# Shaping a helical minibinder for the loops of an inorganic pyrophosphatase

How do you grip a surface where greasy side chains sit right beside positive charges and open backbone groups? That is the problem at this site on an inorganic pyrophosphatase from Actinomycetes. The site is mostly loops, and a binder has to cover their nonpolar parts without leaving polar groups buried and unpaired.

Target sequence: MTSSPDFWRALDQLVDDCPLVVDRPRGMPHPRIAAYVYPLDYGYLDGSHGGDGQGVDVWLGSGGPRVTGVLATVDPFKRDAEVKVLIGCTPDDVRLITEFYAPQPQQFLHVARPTAV

Starting minibinder, 77 residues: SEEVRREVLSITEKFVKEFSKEQGKKFKDFDLEEVYILFARVVKKLVKQGFSFKAVDILSAYLVSYHPEFAEFAREN

Nobody measured binding here: all structures and outcomes are computed predictions.

At the start, the binder's helix 2 lies across target Ile33, Pro76 and the stretch from Gln104 to Gln107. Helix 3 meets the target around Phe77 and Arg79, while helix 4 and the tail reach target Arg32, Phe77 and Lys78. Each variant is built on the current lead, the best design so far, and compared with it.

## 1. I37L, K54E and R75H

The calculation disfavors I37L, K54E and R75H together, so the starting design stays the lead. The original residues only graze the target: Ile37 at target Ile33 and Tyr36, Lys54 at Arg79, and Arg75 at Phe77 and Lys78. The variant cannot be placed reliably, and such light contacts do not explain why.

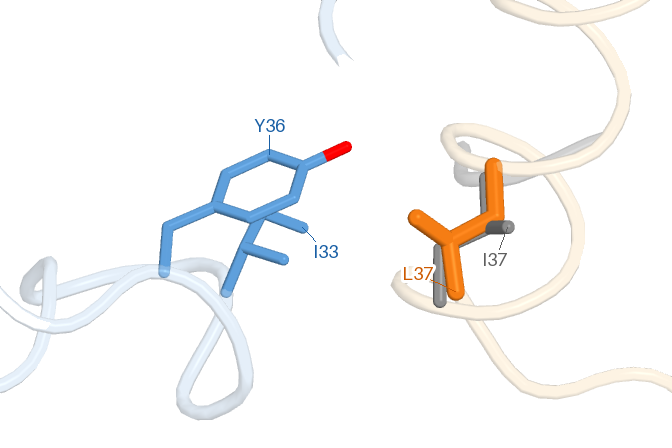
I37L beside target Ile33 and Tyr36, with the old side chain gray, the new one orange and target residues blue. Dashes in these pictures mark polar contacts in a single prediction; only those that persist from model to model count as bonds in the text.

## 2. K44A, V47I and F73L

Combining K44A, V47I and F73L is disfavored. Lys44 in helix 2 hydrogen-bonds to the backbone of target Gln104 and Gln106, whereas alanine makes no lasting contact. Ile47 keeps target Gln107 but loses Pro76, and Leu73 still rests against target Arg32.

Elsewhere, binder Val43 loses target Pro105 and binder Val56 loses target Phe77. The missing hydrogen bonds are a plausible cause, though the swaps cannot be separated.

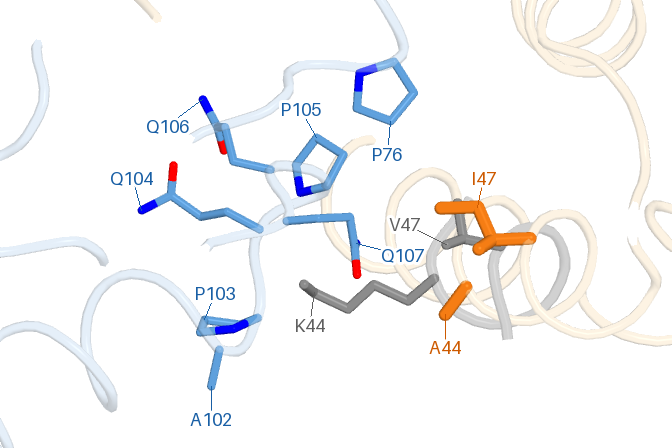
K44A and V47I with target Pro76 and the stretch from Ala102 to Gln107.

## 3. E33K, F73L and E76R

With E33K, F73L and E76R, the design is strongly disfavored by the calculation. In the lead, binder Glu33 lies against target Ile33, while Phe73 and Glu76 contact target Arg32, the latter through a salt bridge. No dependable bound arrangement emerges for the variant. Two charge reversals near an arginine, together with the loss of an aromatic ring, may be too much at once.

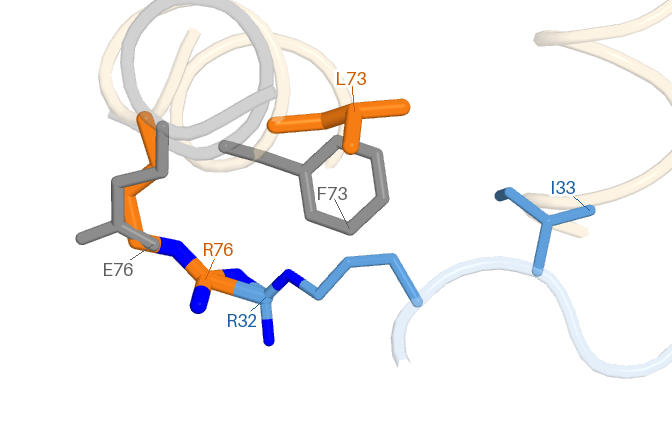
E76R and F73L near target Arg32 and Ile33.

## 4. K14S, K28E and S60A

The set K14S, K28E and S60A is favored and becomes the current lead. Binder positions 14, in helix 1, and 28, in a loop, have no persistent target contact before or after. Position 60 in helix 3 touches target Phe77 as either serine or alanine.

Alanine suits a helix and puts no hydroxyl against the ring, which could account for the gain. The other swaps make the binder more negative and may also contribute.

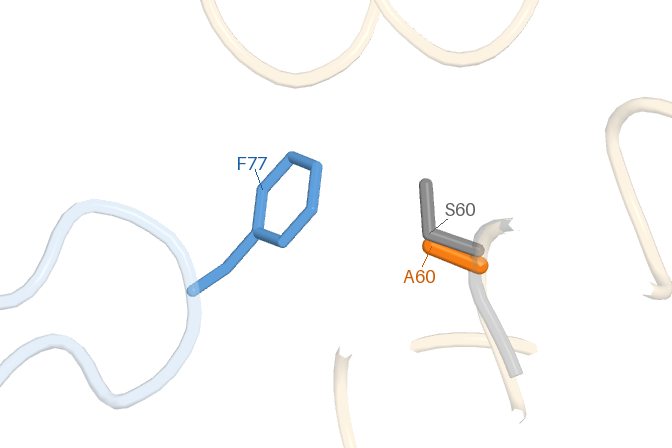
S60A next to target Phe77.

## 5. A60V, F73R and E76Y

A60V, F73R and E76Y come out disfavored and are not kept. Val60 still meets target Phe77, and Arg73, like the phenylalanine it replaces, both lies against and hydrogen-bonds to target Arg32. The clearest loss is at binder position 76, where glutamate had a salt bridge and a backbone hydrogen bond to Arg32 and tyrosine holds no contact. That disengagement may matter, as may the bulkier valine.

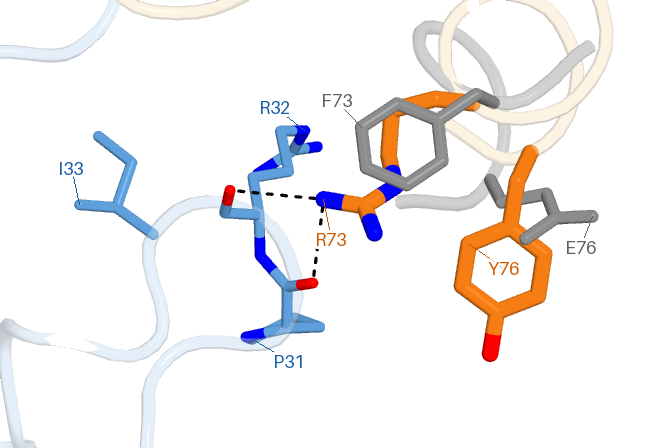
F73R and E76Y with target Pro31, Arg32 and Ile33.

## 6. I37L, A40S and F53H

The calculation heavily disfavors I37L, A40S and F53H. In the current lead, Ile37 touches target Ile33, Ala40 fits against target Gln104 and Pro105, and Phe53 covers target Val74, Pro76 and Arg79. The variant's position is too uncertain to read contacts from. Serine and histidine bring polar groups into closely packed spots, a likely cost, but neither is tested alone.

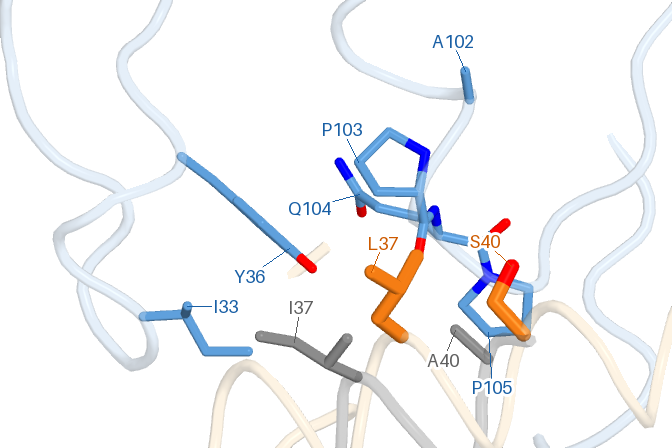
A40S and I37L with target Ile33, Tyr36, Gln104 and Pro105.

## 7. E33Q, Y36E and R75M

Swapping in E33Q, Y36E and R75M is also strongly disfavored. Binder Tyr36 spans target Arg32, Ile33 and Pro105, linking two loops. Binder Glu33 touches Ile33 and hydrogen-bonds to the backbone of target Ala34, while Arg75 leans on target Phe77. No trustworthy complex is predicted afterward. Trading the broad tyrosine ring for a carboxylate is the leading suspect.

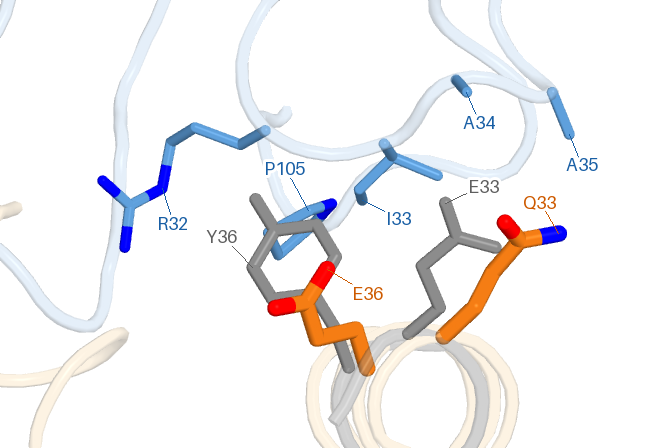
Y36E and E33Q near target Arg32, Ile33, Ala34 and Pro105.

## 8. E33V

On its own, E33V is neither favored nor disfavored, so the lead keeps Glu33. Valine gives up the hydrogen bond to target Ala34 and only brushes target Arg32 and Ile33. The glutamate's contacts therefore seem to add little, perhaps because water competes well for that hydrogen bond.

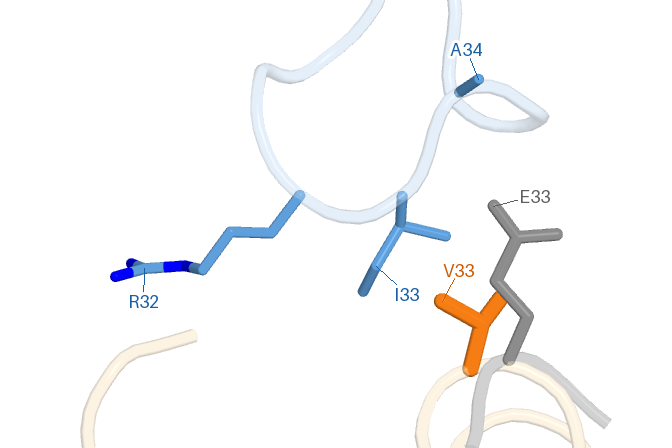
E33V beside target Arg32, Ile33 and Ala34.

## 9. E33D, K44A and A74R

The variant carrying E33D, K44A and A74R is disfavored by a wide margin. It has no well-defined placement, so only the old contacts offer clues. Alanine cannot supply Lys44's hydrogen bonds to the target backbone, and arginine is a large replacement for Ala74, which sits against target Phe77. Either looks more damaging than shortening Glu33, given that valine is tolerated there.

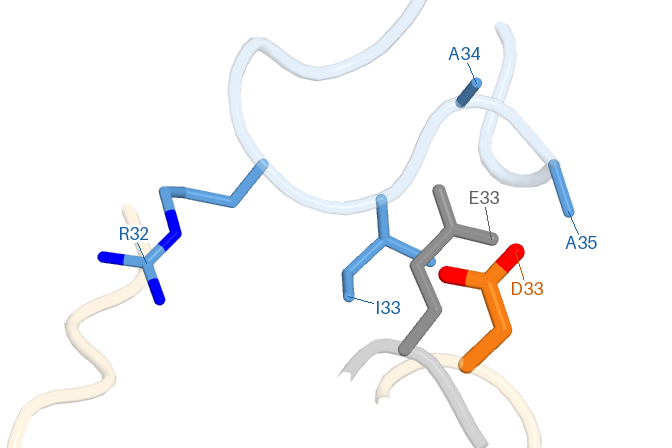
E33D with the target loop from Arg32 to Ala35.

## 10. F73Y

The calculation is essentially indifferent to F73Y, and Phe73 stays. Both rings lie against target Arg32, and both residues hydrogen-bond to it through their own backbone. Tyrosine adds a hydrogen bond to the backbone of Arg32 without evident benefit, possibly because the new bond merely replaces one to water.

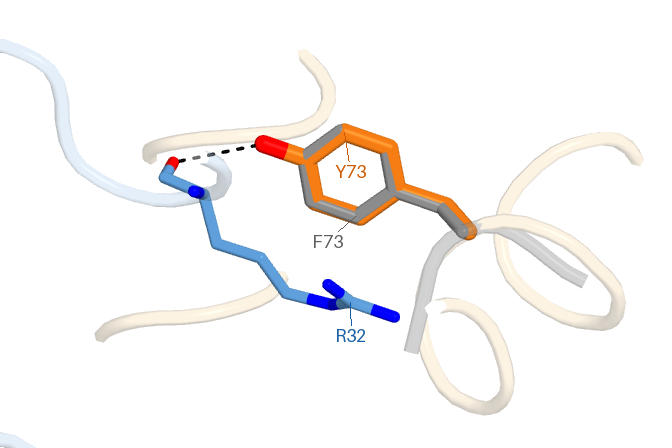
F73Y alongside target Arg32.

## 11. V56A, R75E and N77F

Taken together, V56A, R75E and N77F are sharply disfavored. Binder Val56 and Arg75 both contact target Phe77 in the lead, and the backbone of the terminal Asn77 hydrogen-bonds to target Lys78. The variant finds no convincing docking position. Thinning the packing around the target's phenylalanine is one reasonable explanation, although the new ring at the tail could also be responsible.

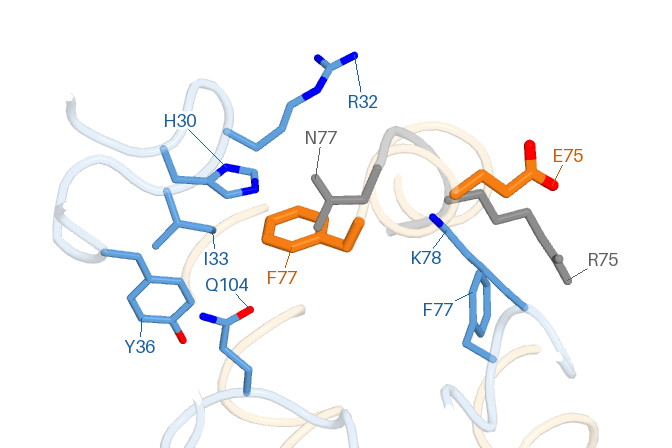
N77F and R75E with target residues including Arg32, Phe77 and Lys78.

## 12. E33D, V56I and R75L

E33D, V56I and R75L are disfavored as a group, leaving the lead unchanged. The shorter Asp33 still touches target Ile33 but loses the bond to Ala34. Ile56 keeps target Phe77 and adds Pro76, while Leu75 drops the contact that arginine made with Phe77. Any benefit from the added packing appears to be outweighed, though it is unclear by which change.

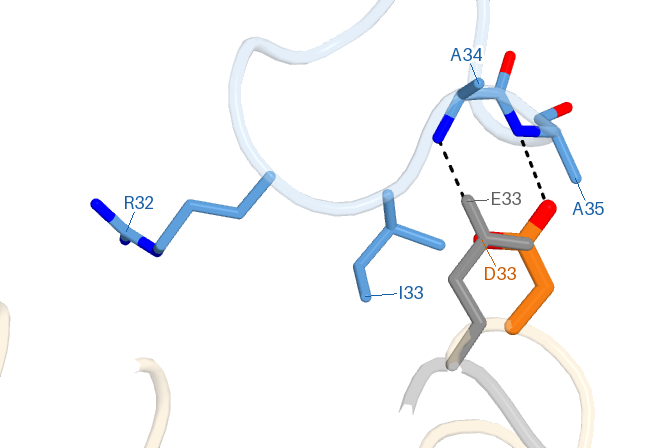
E33D near target Arg32, Ile33, Ala34 and Ala35.

## 13. A40L

A40L alone is strongly disfavored by the calculation. The methyl group of Ala40 sits directly against target Gln104 and Pro105, and with leucine there the binder can no longer be positioned with confidence. Here the effect belongs to a single swap. Leucine is nonpolar and comfortable in a helix, so size is the probable problem: it would push helix 2 away from the target loop.

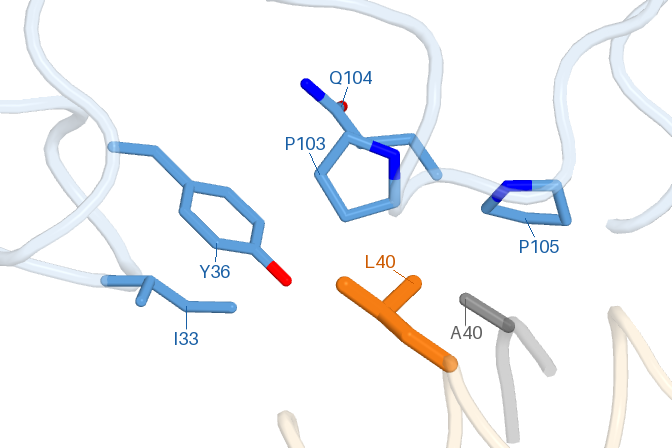
A40L with target Ile33, Tyr36, Pro103, Gln104 and Pro105.

## 14. K44R, D57L and F73W

For K44R, D57L and F73W, the result is a heavily disfavored design. The lead uses Lys44 to bond to the target backbone, Asp57 to form a salt bridge with target Arg79, and Phe73 to cover target Arg32. The new contacts cannot be assigned reliably. Leucine cannot pair with Arg79, and the two larger side chains may fit poorly, so any of the three could contribute.

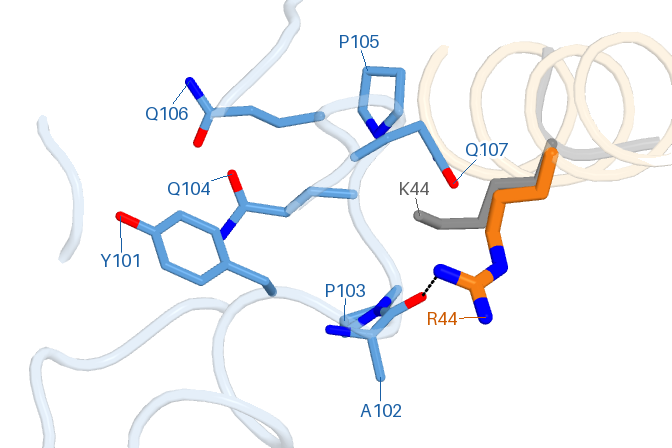
K44R beside the target stretch from Tyr101 to Gln107.

## 15. D31T

The calculation favors D31T, which is carried into the current lead. This binder loop residue makes no sustained target contact as aspartate or threonine, so contacts do not explain the gain. An effect on the loop leading into helix 2 is conceivable.

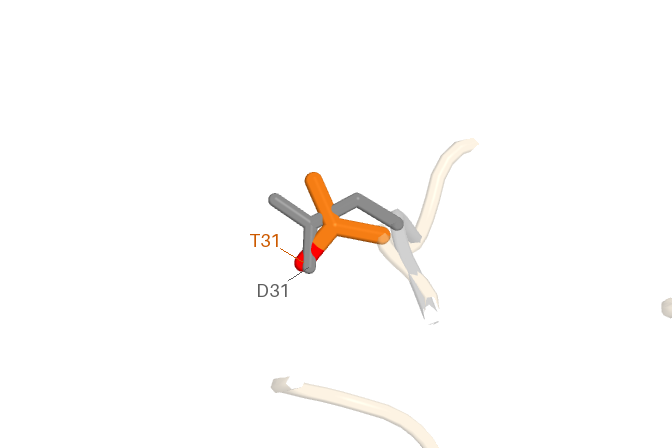
D31T, with no target residue close enough to be drawn.

## 16. F30L, Q49E and E76K

Adding F30L, Q49E and E76K is favored, and all three are kept. Binder positions 30, in a loop, and 49, in helix 2, have no stable target contact either way. Lys76 retains the packing and backbone hydrogen bond that Glu76 made with target Arg32, and binder Asn77 gains both a hydrogen bond and packing with that arginine.

In the lead being replaced, Glu76 no longer shows its salt bridge, which may be why reversing the charge is tolerated. No single swap can be given the credit.

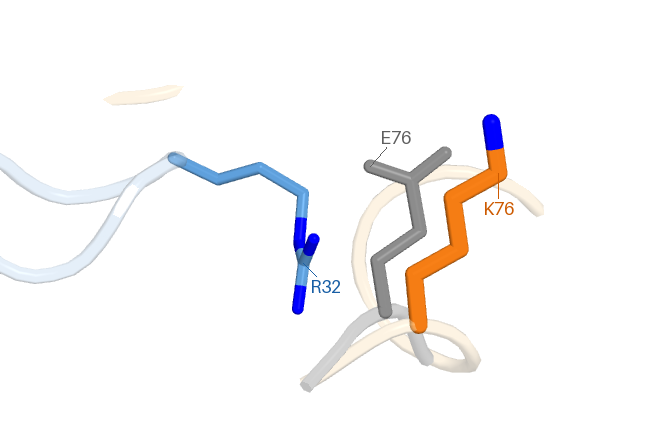
E76K next to target Arg32.

## The resulting design

Variant 16 is the best overall, carrying K14S, K28E, F30L, D31T, Q49E, S60A and E76K. The calculation strongly favors it over the start, and its predicted interface is confident. Of the changed residues, only Ala60 and Lys76 contact the target.

Final sequence: SEEVRREVLSITESFVKEFSKEQGKKFEDLTLEEVYILFARVVKKLVKEGFSFKAVDILAAYLVSYHPEFAEFARKN

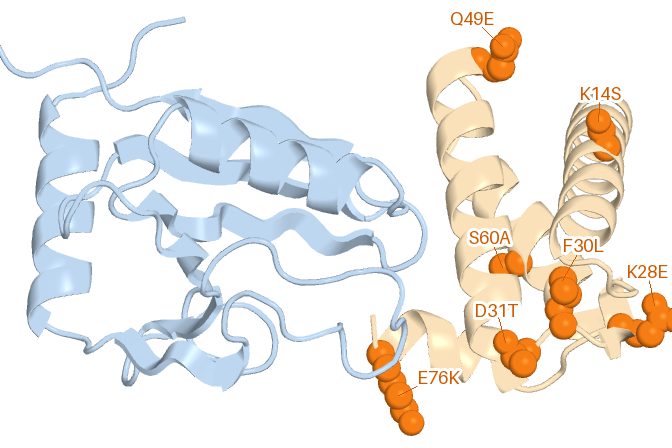
The final complex, with the target pale blue, the binder pale orange and side chains that differ from the start as orange spheres.

## What this target wants from a binder

The predictions favor a close nonpolar fit around target Pro76, Phe77 and Pro105. Binder helix 2 supplies aromatic Tyr36 and Phe39 along with compact Ala40 and Val43. Helix 3 adds Phe53, Val56 and Ala60, and helix 4 brings Ala74 and Arg75 against Phe77. The firmest lesson is to keep position 40 small. Support for alanine at 60 and 74 comes only from combined swaps.

Around that core, the favored designs keep Lys44 for the backbone of target Gln104 and Gln106, and Asp57 for target Arg79. Target Arg32 is met by a phenylalanine at binder position 73, where tyrosine does about as well, and by residues 76 and 77, with no need for an acid at 76. Binder position 33 accepts glutamate or valine, and positions away from the interface, such as 31, deserve attention too.

The predictions argue most clearly against bulk at binder position 40. With less certainty, they also argue against removing Lys44 or Asp57, replacing the rings at 36 and 53 with more polar side chains, and crowding or stripping the packing around target Phe77.